The target is DUF4188 domain-containing protein.

Target sequence: MFAKPIAGRTTAAAEGDVVVLLIGMRVNRFWAVHQWLPVMASMFRMLGELARDADRGLLGRVLLTASPRTYYVVQYWESKEKLYAYAASPDMFHHRVWGIVNRKERAGKVRGHVGLWHEAYVVPEGSYESIYFDMPPFGLAAATGVLPVESRGRRAAQRFAHRSAGMDEKAEKPVRGGSGDRGGLPRR

Starting binder: SIIDELRRILEMAENPAGRAEAAAEFEVAMKELERQAKDGELSEEQLQEAAHLVVMIQNYVYQ

Computed backbone of the complex, before any changes:
Amino acid sequence: MFAKPIAGRTTAAAEGDVVVLLIGMRVNRFWAVHQWLPVMASMFRMLGELARDADRGLLGRVLLTASPRTYYVVQYWESKEKLYAYAASPDMFHHRVWGIVNRKERAGKVRGHVGLWHEAYVVPEGSYESIYFDMPPFGLAAATGVLPVESRGRRAAQRFAHRSAGMDEKAEKPVRGGSGDRGGLPRR
Amino acid sequence: SIIDELRRILEMAENPAGRAEAAAEFEVAMKELERQAKDGELSEEQLQEAAHLVVMIQNYVYQ
């Protein structure tokens, strides 16, 4: 079965910097199936290969479509270095698709059958937040883990202010002992 | 029709248990889609719907 909605408010477990790539395709001429179909297939096969190899750094993706003509994939990457390795590699299928477009453009034979674009963002810790209501794991939370919203705060400012696991560990360790035998733990 | 076949494949691919079979059927359907498009058998509306269905199927089966 498909993932069920999680009742109530949740947020993503993302820590540190988050790298977001938006990459899209526009079918400018629908009759040119021989042009857009291979590009679509190539993109999604590459995404599948990346998803099966955790060392490549792709944390997750979401397909978004505005119409049959326009779609894009939001990708979450663990670091810009791993994204750059993917985007710049001569062996990556995504890079080869751009190479085809560039060669046709230089030859004056670009027909505009398929449009391609991307936007990449390196988002520093402290500069992002998320919230979901009655959602299955989605977006950044599907990519990094799902938390109850209370873990990061019910207000956006609180969620923006969250700091990495090292800070969480120190913030959660000020006292262990005394009457603090909560959760059934014995005294220290 | 090829559109009906793509819709059936999409329904199959939405279920994780059906994705392997959907992927195999989709490969055949993509070849037939290309043939019908080349032969002028599809309207603009059908081609729009096909592109949408193709993208959704690929997102499921190429994981």
């Amino acid at each position: 079965m498909f993932a069920k909605p999680i009742a109530g408010r949740t947020t993503a477990a993302a820590e540190g910097d988050v790298v977001v790539l938006l990459i899209g395709m526009r079918v400018n001429r629908f009759w040119a199936v021989h042009q857009w179909l291979p590009v679509m297939a190539s993109m999604f096969r590459m995404l599948g290969e990346l998803a099966r190899d955790a060392d490549r750094g792709l944390l997750g993706r979401v397909l978004l479509t505005a119409s049959p003509r326009t779609y894009y994939v939001v990708q979450y990457w663990e670091s810009k270095e791993k994204l750059y390795a993917y985007a710049a590699s001569p062996d990556m299928f995504h890079h080869r698709v751009w190479g085809i477009v560039n060669r046709k453009e230089r030859a004056g034979k670009v027909r505009g059958h398929v449009g391609l674009w991307h936007e990449a963002y390196v988002v520093p810790e402290g500069s992002y937040e998320s919230i979901y209501f009655d959602m299955p794991p989605f977006g950044l939370a599907a990519a990094t883990g799902v938390l109850p919203v209370e873990s990061r705060g019910r207000r956006a400012a609180q969620r923006f202010a969250h700091r990495s696991a090292g800070m969480d560990e120190k913030a959660e360790k000020p006292v262990r002992g005394g009457s603090g035998d909560r959760g059934g733990l014995p005294r220290r | 029709s090829i559109i009906d076949e793509l819709r059936r494949i999409l329904e199959m691919a939405e279920n994780p248990a059906g994705r392997a079979e959907a992927a195999a059927e989709f490969e055949v359907a993509m070849k037939e889609l290309e043939r019908q498009a080349k032969d002028g058998e599809l309207s603009e509306e059908q081609l729009q719907e096909a592109a949408h269905l193709v993208v959704m199927i690929q997102n499921y089966v190429y994981q």

The structures and binding effects described here may be plausible, but all are computed predictions, not measurements.

## Candidate 1: A24K+V55M

In the starting binder, the first baseline, Ala24 has no stable target contact, while Val55 in helix 3 rests against target Met40, Phe44, Leu63 and Tyr71. The predicted outcome for A24K+V55M, relative to the baseline, is a wash. Lys24 finds no steady partner, and Met55 adds target Met25 with no evident benefit. The baseline stays.

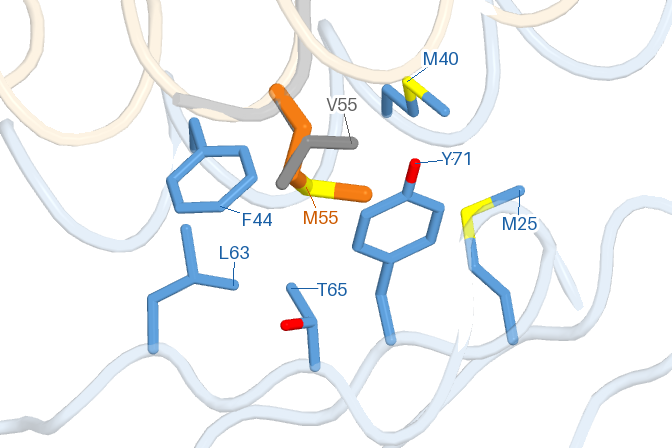
V55M among target Met25, Met40, Phe44, Leu63 and Tyr71, with the old side chain gray, the new one orange and target residues blue. Each close-up shows one of several predicted models, with close polar atoms joined by dashes; the text goes by what most predictions agree on, which may be fewer bonds.

## Candidate 2: L47E+Y62Q

Binder Leu47 in helix 3 touches target Phe30 and Trp31. Tyr62, in the binder's tail, touches target Ala41, Phe44 and Arg45 and hydrogen-bonds to Arg45 and Arg61. With L47E+Y62Q, the binder is predicted to grip far worse. No reliable bound arrangement emerges, possibly because polar side chains replace nonpolar surface at both ends of the interface.

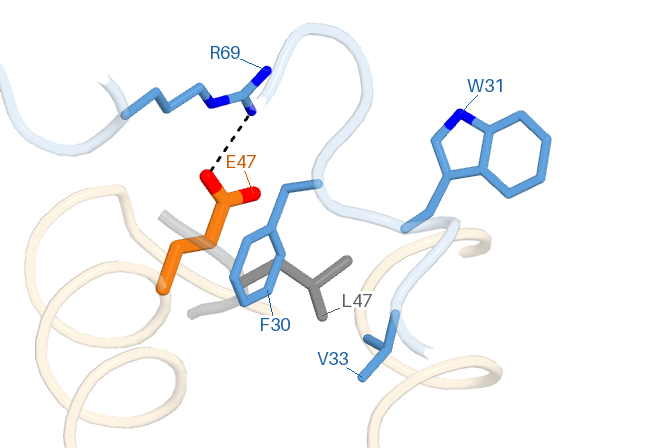
L47E beside target Phe30, Trp31, Val33 and Arg69.

## Candidate 3: Q48R+V55A

In helix 3, Gln48 lies against target Phe30 and Pro68, and Val55 occupies the patch around target Met40. The binder with Q48R+V55A is expected to roughly match the baseline, which stays. Arg48 keeps both contacts. Ala55 loses target Phe44 and Leu63, while binder Val54 gains Met40, perhaps compensating.

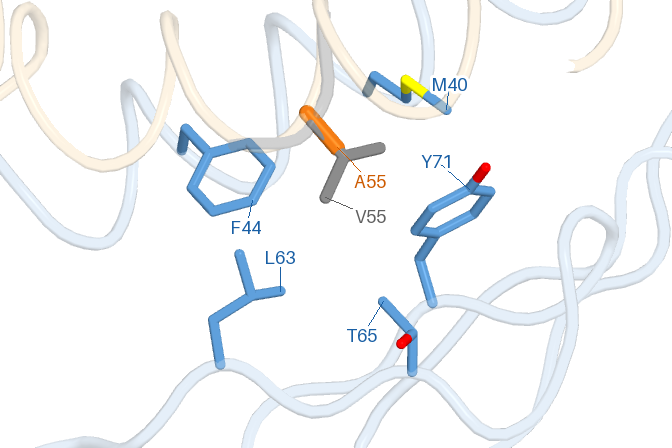
V55A among target Met40, Phe44, Leu63 and Tyr71.

## Candidate 4: V54Y+Y62G

Binder Val54 touches target Trp36, and binder Tyr62 covers target Ala41, Phe44 and Arg45. The computed outcome for V54Y+Y62G is a loss against the baseline. Tyr54 reaches target Leu37, Met40 and Ala41 instead, Gly62 only grazes the surface, and binder Glu27 loses its salt bridge to target Arg45. The new ring probably cannot make up for the one removed.

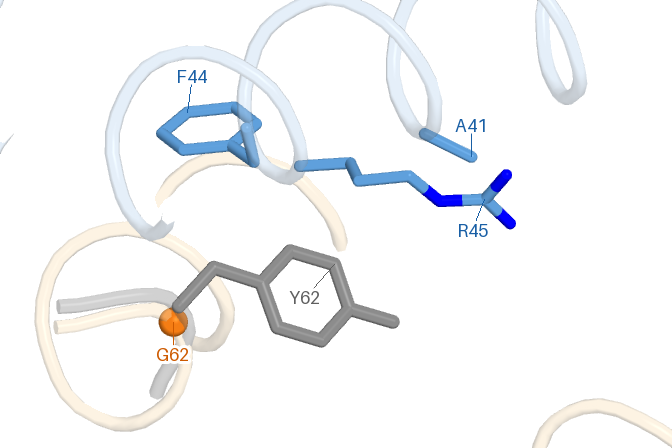
Y62G beside target Ala41, Phe44 and Arg45.

## Candidate 5: L33E+Q63R

Leu33 in binder helix 2 touches target Val33, and the backbone of the terminal Gln63 hydrogen-bonds to target Arg52. With L33E+Q63R, the modelled grip is far weaker, and the binder cannot be placed with confidence. A carboxylate against valine and an arginine near target arginines are both plausible liabilities.

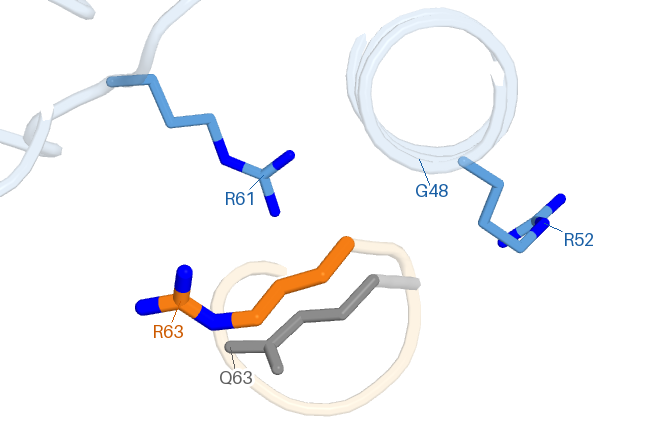
Q63R overlaid on the baseline pose, near target Gly48, Arg52 and Arg61.

## Candidate 6: A17K+V55M

Ala17 in helix 2 has no lasting target contact, whereas binder Val55 meets target Met40, Phe44, Leu63 and Tyr71. The binder with A17K+V55M is predicted to be about level with the baseline and is not carried forward. Lys17 stays unengaged, and Met55 again adds target Met25. Position 55 appears to accept several sizes of nonpolar side chain.

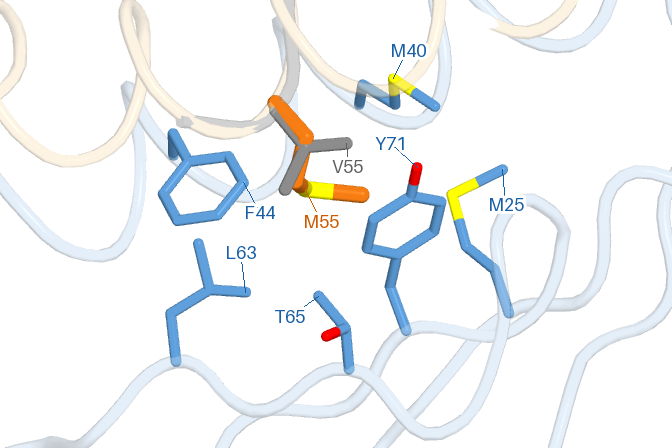
V55M with target Met25, Met40, Phe44, Leu63 and Tyr71.

## Candidate 7: M30Y+Q48L

Binder Met30 in helix 2 leans on target Leu37, and binder Gln48 on target Phe30 and Pro68. Against the baseline, the predicted outcome for M30Y+Q48L is a large loss. No dependable complex emerges, so contacts cannot explain the result or assign it to either replacement.

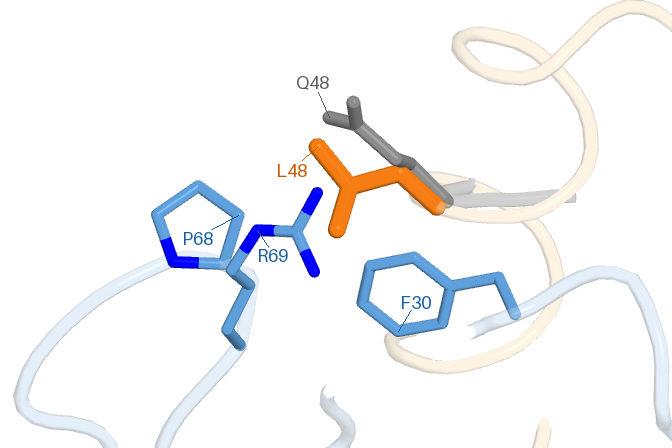
Q48L near target Phe30, Pro68 and Arg69.

## Candidate 8: A37F+L47V

Ala37 in helix 2 sits against target Val33, and binder Leu47 against target Phe30 and Trp31. With A37F+L47V, the binder is expected to hold the target far less well. Its placement is uncertain, but phenylalanine may crowd this stretch of the target while valine falls short of the aromatic rings.

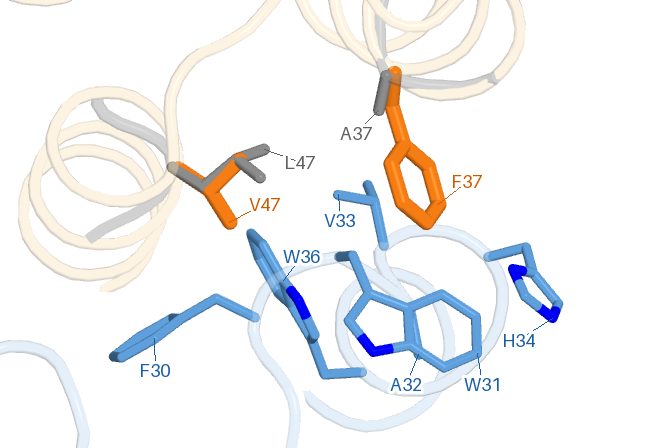
A37F+L47V overlaid on the baseline pose, near target Phe30, Trp31, Val33 and His34.

## Candidate 9: M56N+Q58L

In helix 3, Met56 only brushes target Leu63, while Gln58 lies on target Met40 and Phe44. The binder with M56N+Q58L is predicted to outbind the baseline by a wide margin and becomes the new baseline. Asn56 remains peripheral. Leu58 keeps both contacts and adds target Ala41, and binder Ala51 gains target Tyr71. Leucine probably suits this nonpolar face of the target helix better than an amide, which is costly to bury, though neither replacement is tested alone.

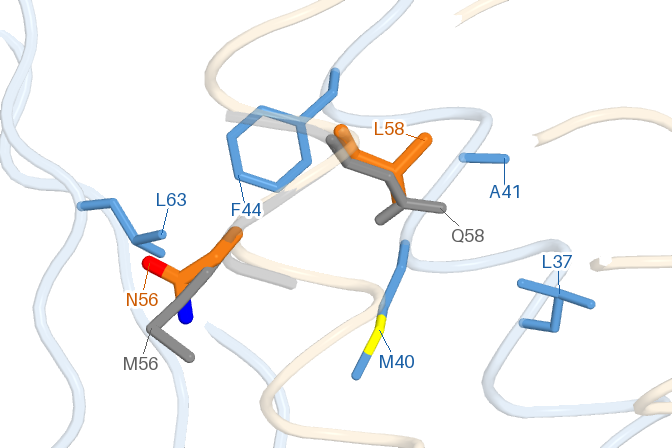
M56N+Q58L with target Leu37, Met40, Ala41, Phe44 and Leu63.

## Candidate 10: A37M+A51L

Binder Ala37 touches target Val33, and Ala51 in helix 3 nestles among target Phe30, Trp36 and Tyr71. The computed outcome for A37M+A51L is a large loss from the new baseline. Met37 adds target His34 and Leu51 trades target Trp36 for Val27, while binder Leu33 leaves target Val33 and the Glu27 salt bridge breaks. The added bulk may prop the surfaces apart.

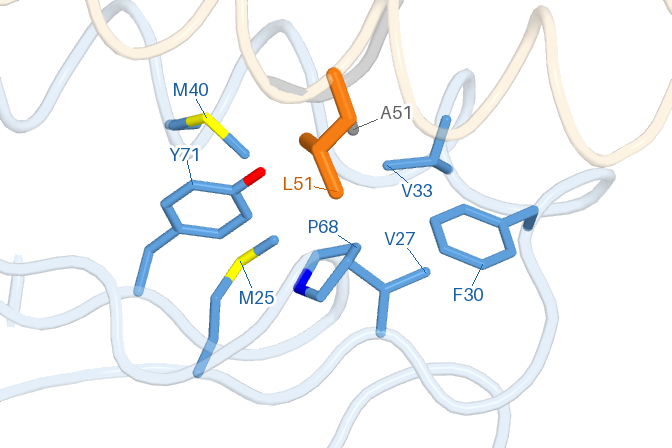
A51L among target Val27, Phe30, Met40 and Tyr71.

## Candidate 11: V55A+L58Q

Binder Val55 and Leu58 share target Met40 and Phe44. With V55A+L58Q, the predicted grip is far worse. Ala55 gives up target Phe44 and Leu63, while Gln58 touches the same residues as leucine. Since candidate 3 tolerates V55A, the likelier cause is the return of a polar group at position 58.

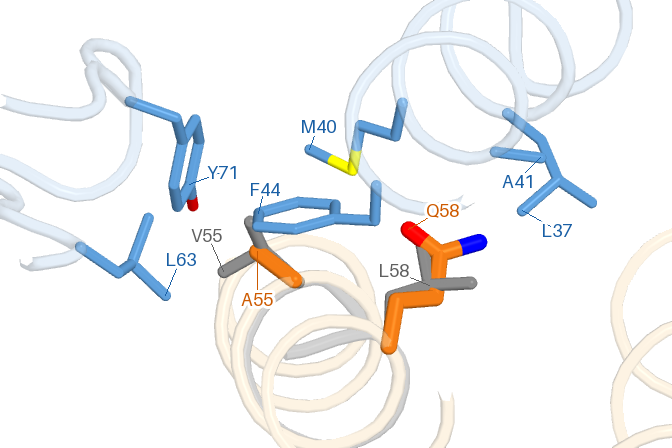
V55A+L58Q with target Met40, Ala41, Phe44, Leu63 and Tyr71.

## Candidate 12: A37M+N59F

Binder Ala37 meets target Val33. Asn59, late in helix 3, touches target Phe44 and Leu63 and hydrogen-bonds to Arg61 through both side chain and backbone. The binder with A37M+N59F is predicted to fall far below the baseline. Met37 adds target Trp31 and Phe59 adds target Val62, but those hydrogen bonds vanish and the binder shifts, its Leu47 leaving target Phe30. Lost polar anchoring, crowding or both could be responsible.

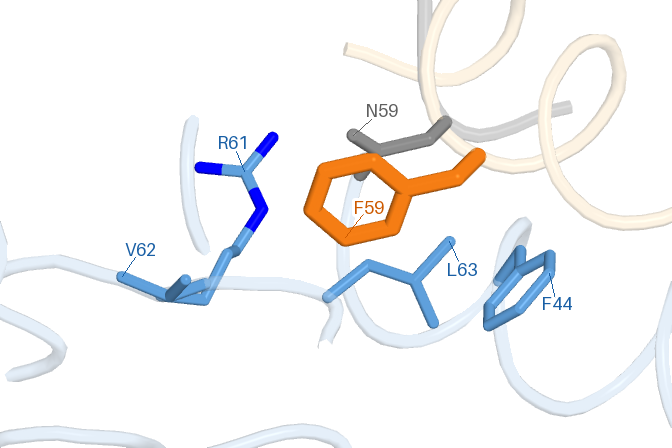
N59F beside target Phe44, Arg61, Val62 and Leu63.

## Candidate 13: P16L+N59I

Pro16 in helix 2 skims target Met1, and binder Asn59 bonds to target Arg61. Compared with the baseline, the modelled outcome for P16L+N59I is a large loss. No trustworthy bound structure results. Isoleucine cannot reproduce the amide's hydrogen bond, which may matter, although losing the proline could also contribute.

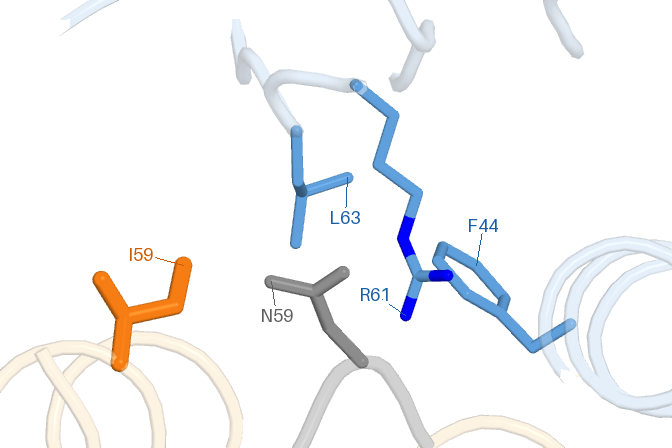
N59I overlaid on the baseline pose, near target Phe44, Arg61 and Leu63.

## Candidate 14: E44R+N59Y

In this baseline, Glu44 in helix 3 touches target Phe30 and forms a salt bridge with Arg69, while binder Asn59 holds target Arg61. With E44R+N59Y, the binder is expected to grip far worse. Arg44 brings like charge close to Arg69, Tyr59 bonds to the Arg61 backbone instead, and binder Glu27 loses its salt bridge. Repulsion and an oversized ring are both possible causes.

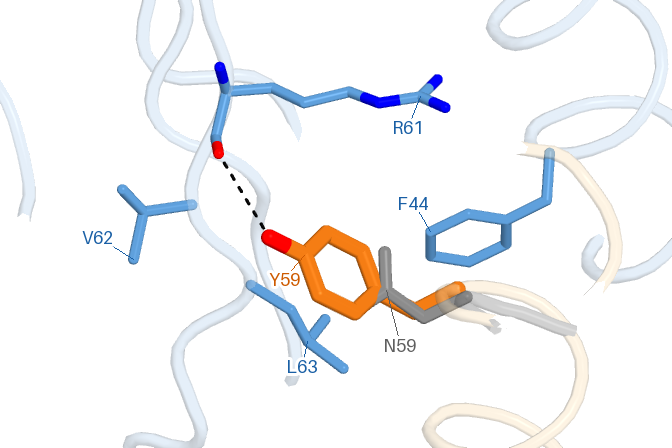
N59Y beside target Phe44, Arg61, Val62 and Leu63.

## Candidate 15: E44D+Y62E

Binder Glu44 pairs with target Arg69, and binder Tyr62 lies across target Phe44 and Arg45. The binder with E44D+Y62E is predicted to underperform the baseline. The shorter Asp44 makes no steady contact. Glu62 keeps both neighbors and forms a salt bridge with Arg45, which apparently cannot offset the lost reach at 44, the lost ring at 62, or both.

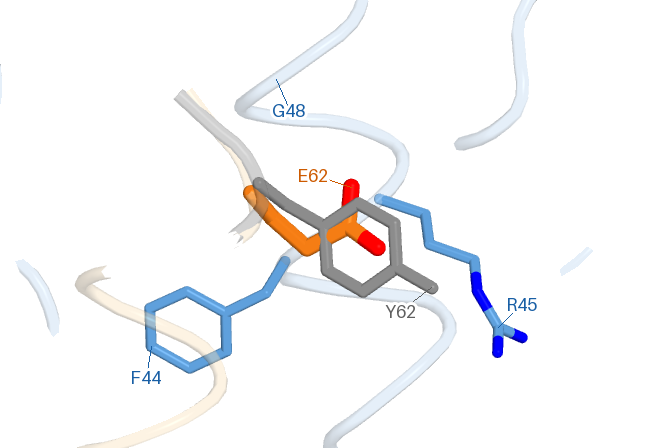
Y62E near target Phe44, Arg45 and Gly48.

## Candidate 16: E34N+Q63D

Glu34 in binder helix 2 touches target His34, and the binder's Gln63 backbone bonds to target Arg52. The predicted outcome for E34N+Q63D is a loss relative to the baseline. Asn34 hydrogen-bonds to the His34 backbone, but Asp63 makes only glancing contacts and binder Glu27 loses its salt bridge. Nearby target arginines seem insufficient to hold an acidic tail in place.

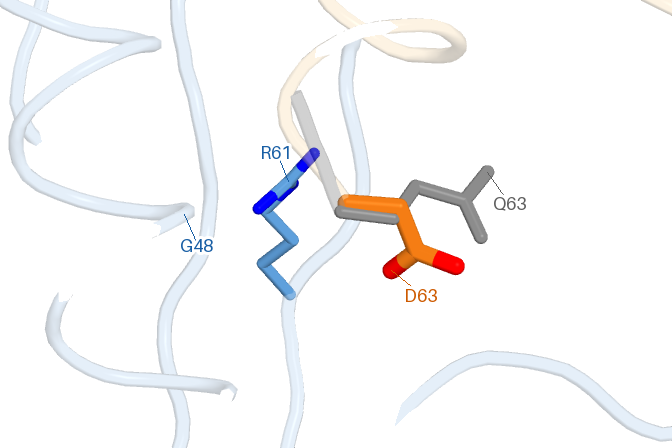
Q63D near target Gly48 and Arg61.

## Candidate 17: M30R+L58A

Binder Met30 touches target Leu37, and binder Leu58 covers target Met40, Ala41 and Phe44. With M30R+L58A, the computed grip is worse. Arg30 keeps Leu37 but approaches the positive charge of target Arg45, and Ala58 retains only Phe44. Repulsion and thinner packing may each contribute.

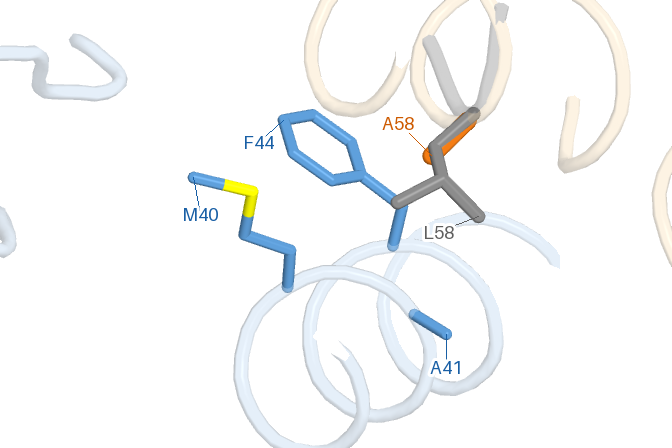
L58A facing target Met40, Ala41 and Phe44.

## Candidate 18: M30E+A51P

Binder Met30 rests on target Leu37, and binder Ala51 on target Phe30, Trp36 and Tyr71. The binder with M30E+A51P is predicted to outbind the baseline and takes its place. Glu30 keeps Leu37, and Pro51 adds target Val27 while retaining all three rings. Binder Ala50, His52 and Val54 gain target Trp36, Tyr71 and Met40, respectively, although binder Glu27 and Glu34 lose their partners. Compact proline may fill the hollow without crowding it, and glutamate may suit the vicinity of target Arg45, but their separate effects are unknown.

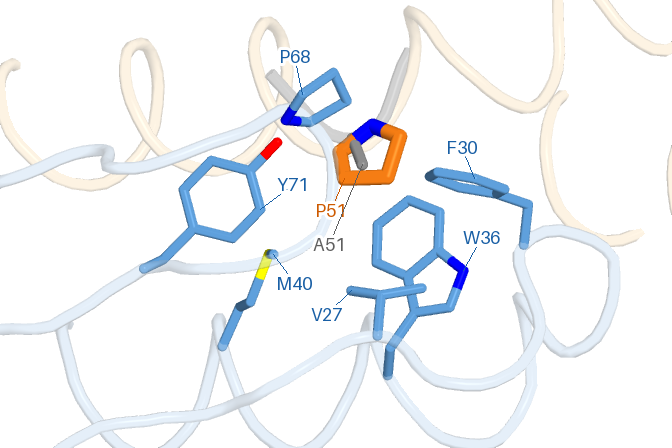
A51P among target Val27, Phe30, Trp36 and Tyr71.

## What the predictions favor

The best design carries M30E+A51P+M56N+Q58L and is predicted to bind far better than the start.

Final binder: SIIDELRRILEMAENPAGRAEAAAEFEVAEKELERQAKDGELSEEQLQEAPHLVVNILNYVYQ

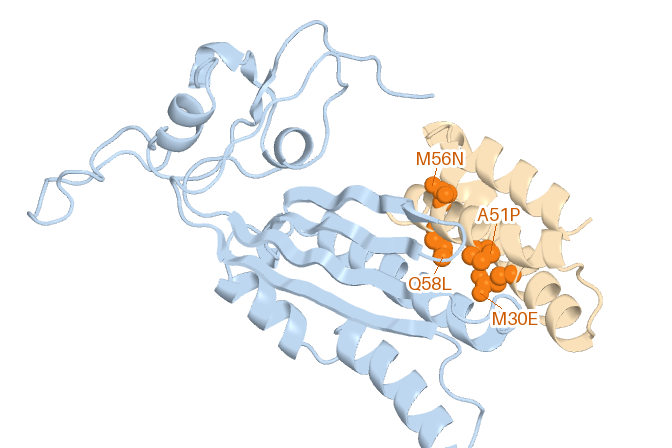
The whole final complex, with the target pale blue, the binder pale orange and side chains that differ from the start as orange spheres.

Binder helix 3 carries most of the interface. Because replacements come in pairs, each positional preference is an inference. The predictions favor leucine at 58 against target Met40, Ala41 and Phe44, a compact residue such as proline at 51 among target Phe30, Trp36 and Tyr71, and leucine at 47 against target Phe30 and Trp31. Position 55 is more permissive, accepting alanine, valine or methionine.

Around this nonpolar center, they favor keeping binder Asn59 for its hydrogen bonds to target Arg61, Tyr62 for its ring over target Phe44 and Arg45, and Leu33 and the small Ala37 beside target Val33. They disfavor bulky residues at 37 and 59, leucine at 51, a polar or very small residue at 58, and positive charge at 30, 44 or 63, where target arginines lie close.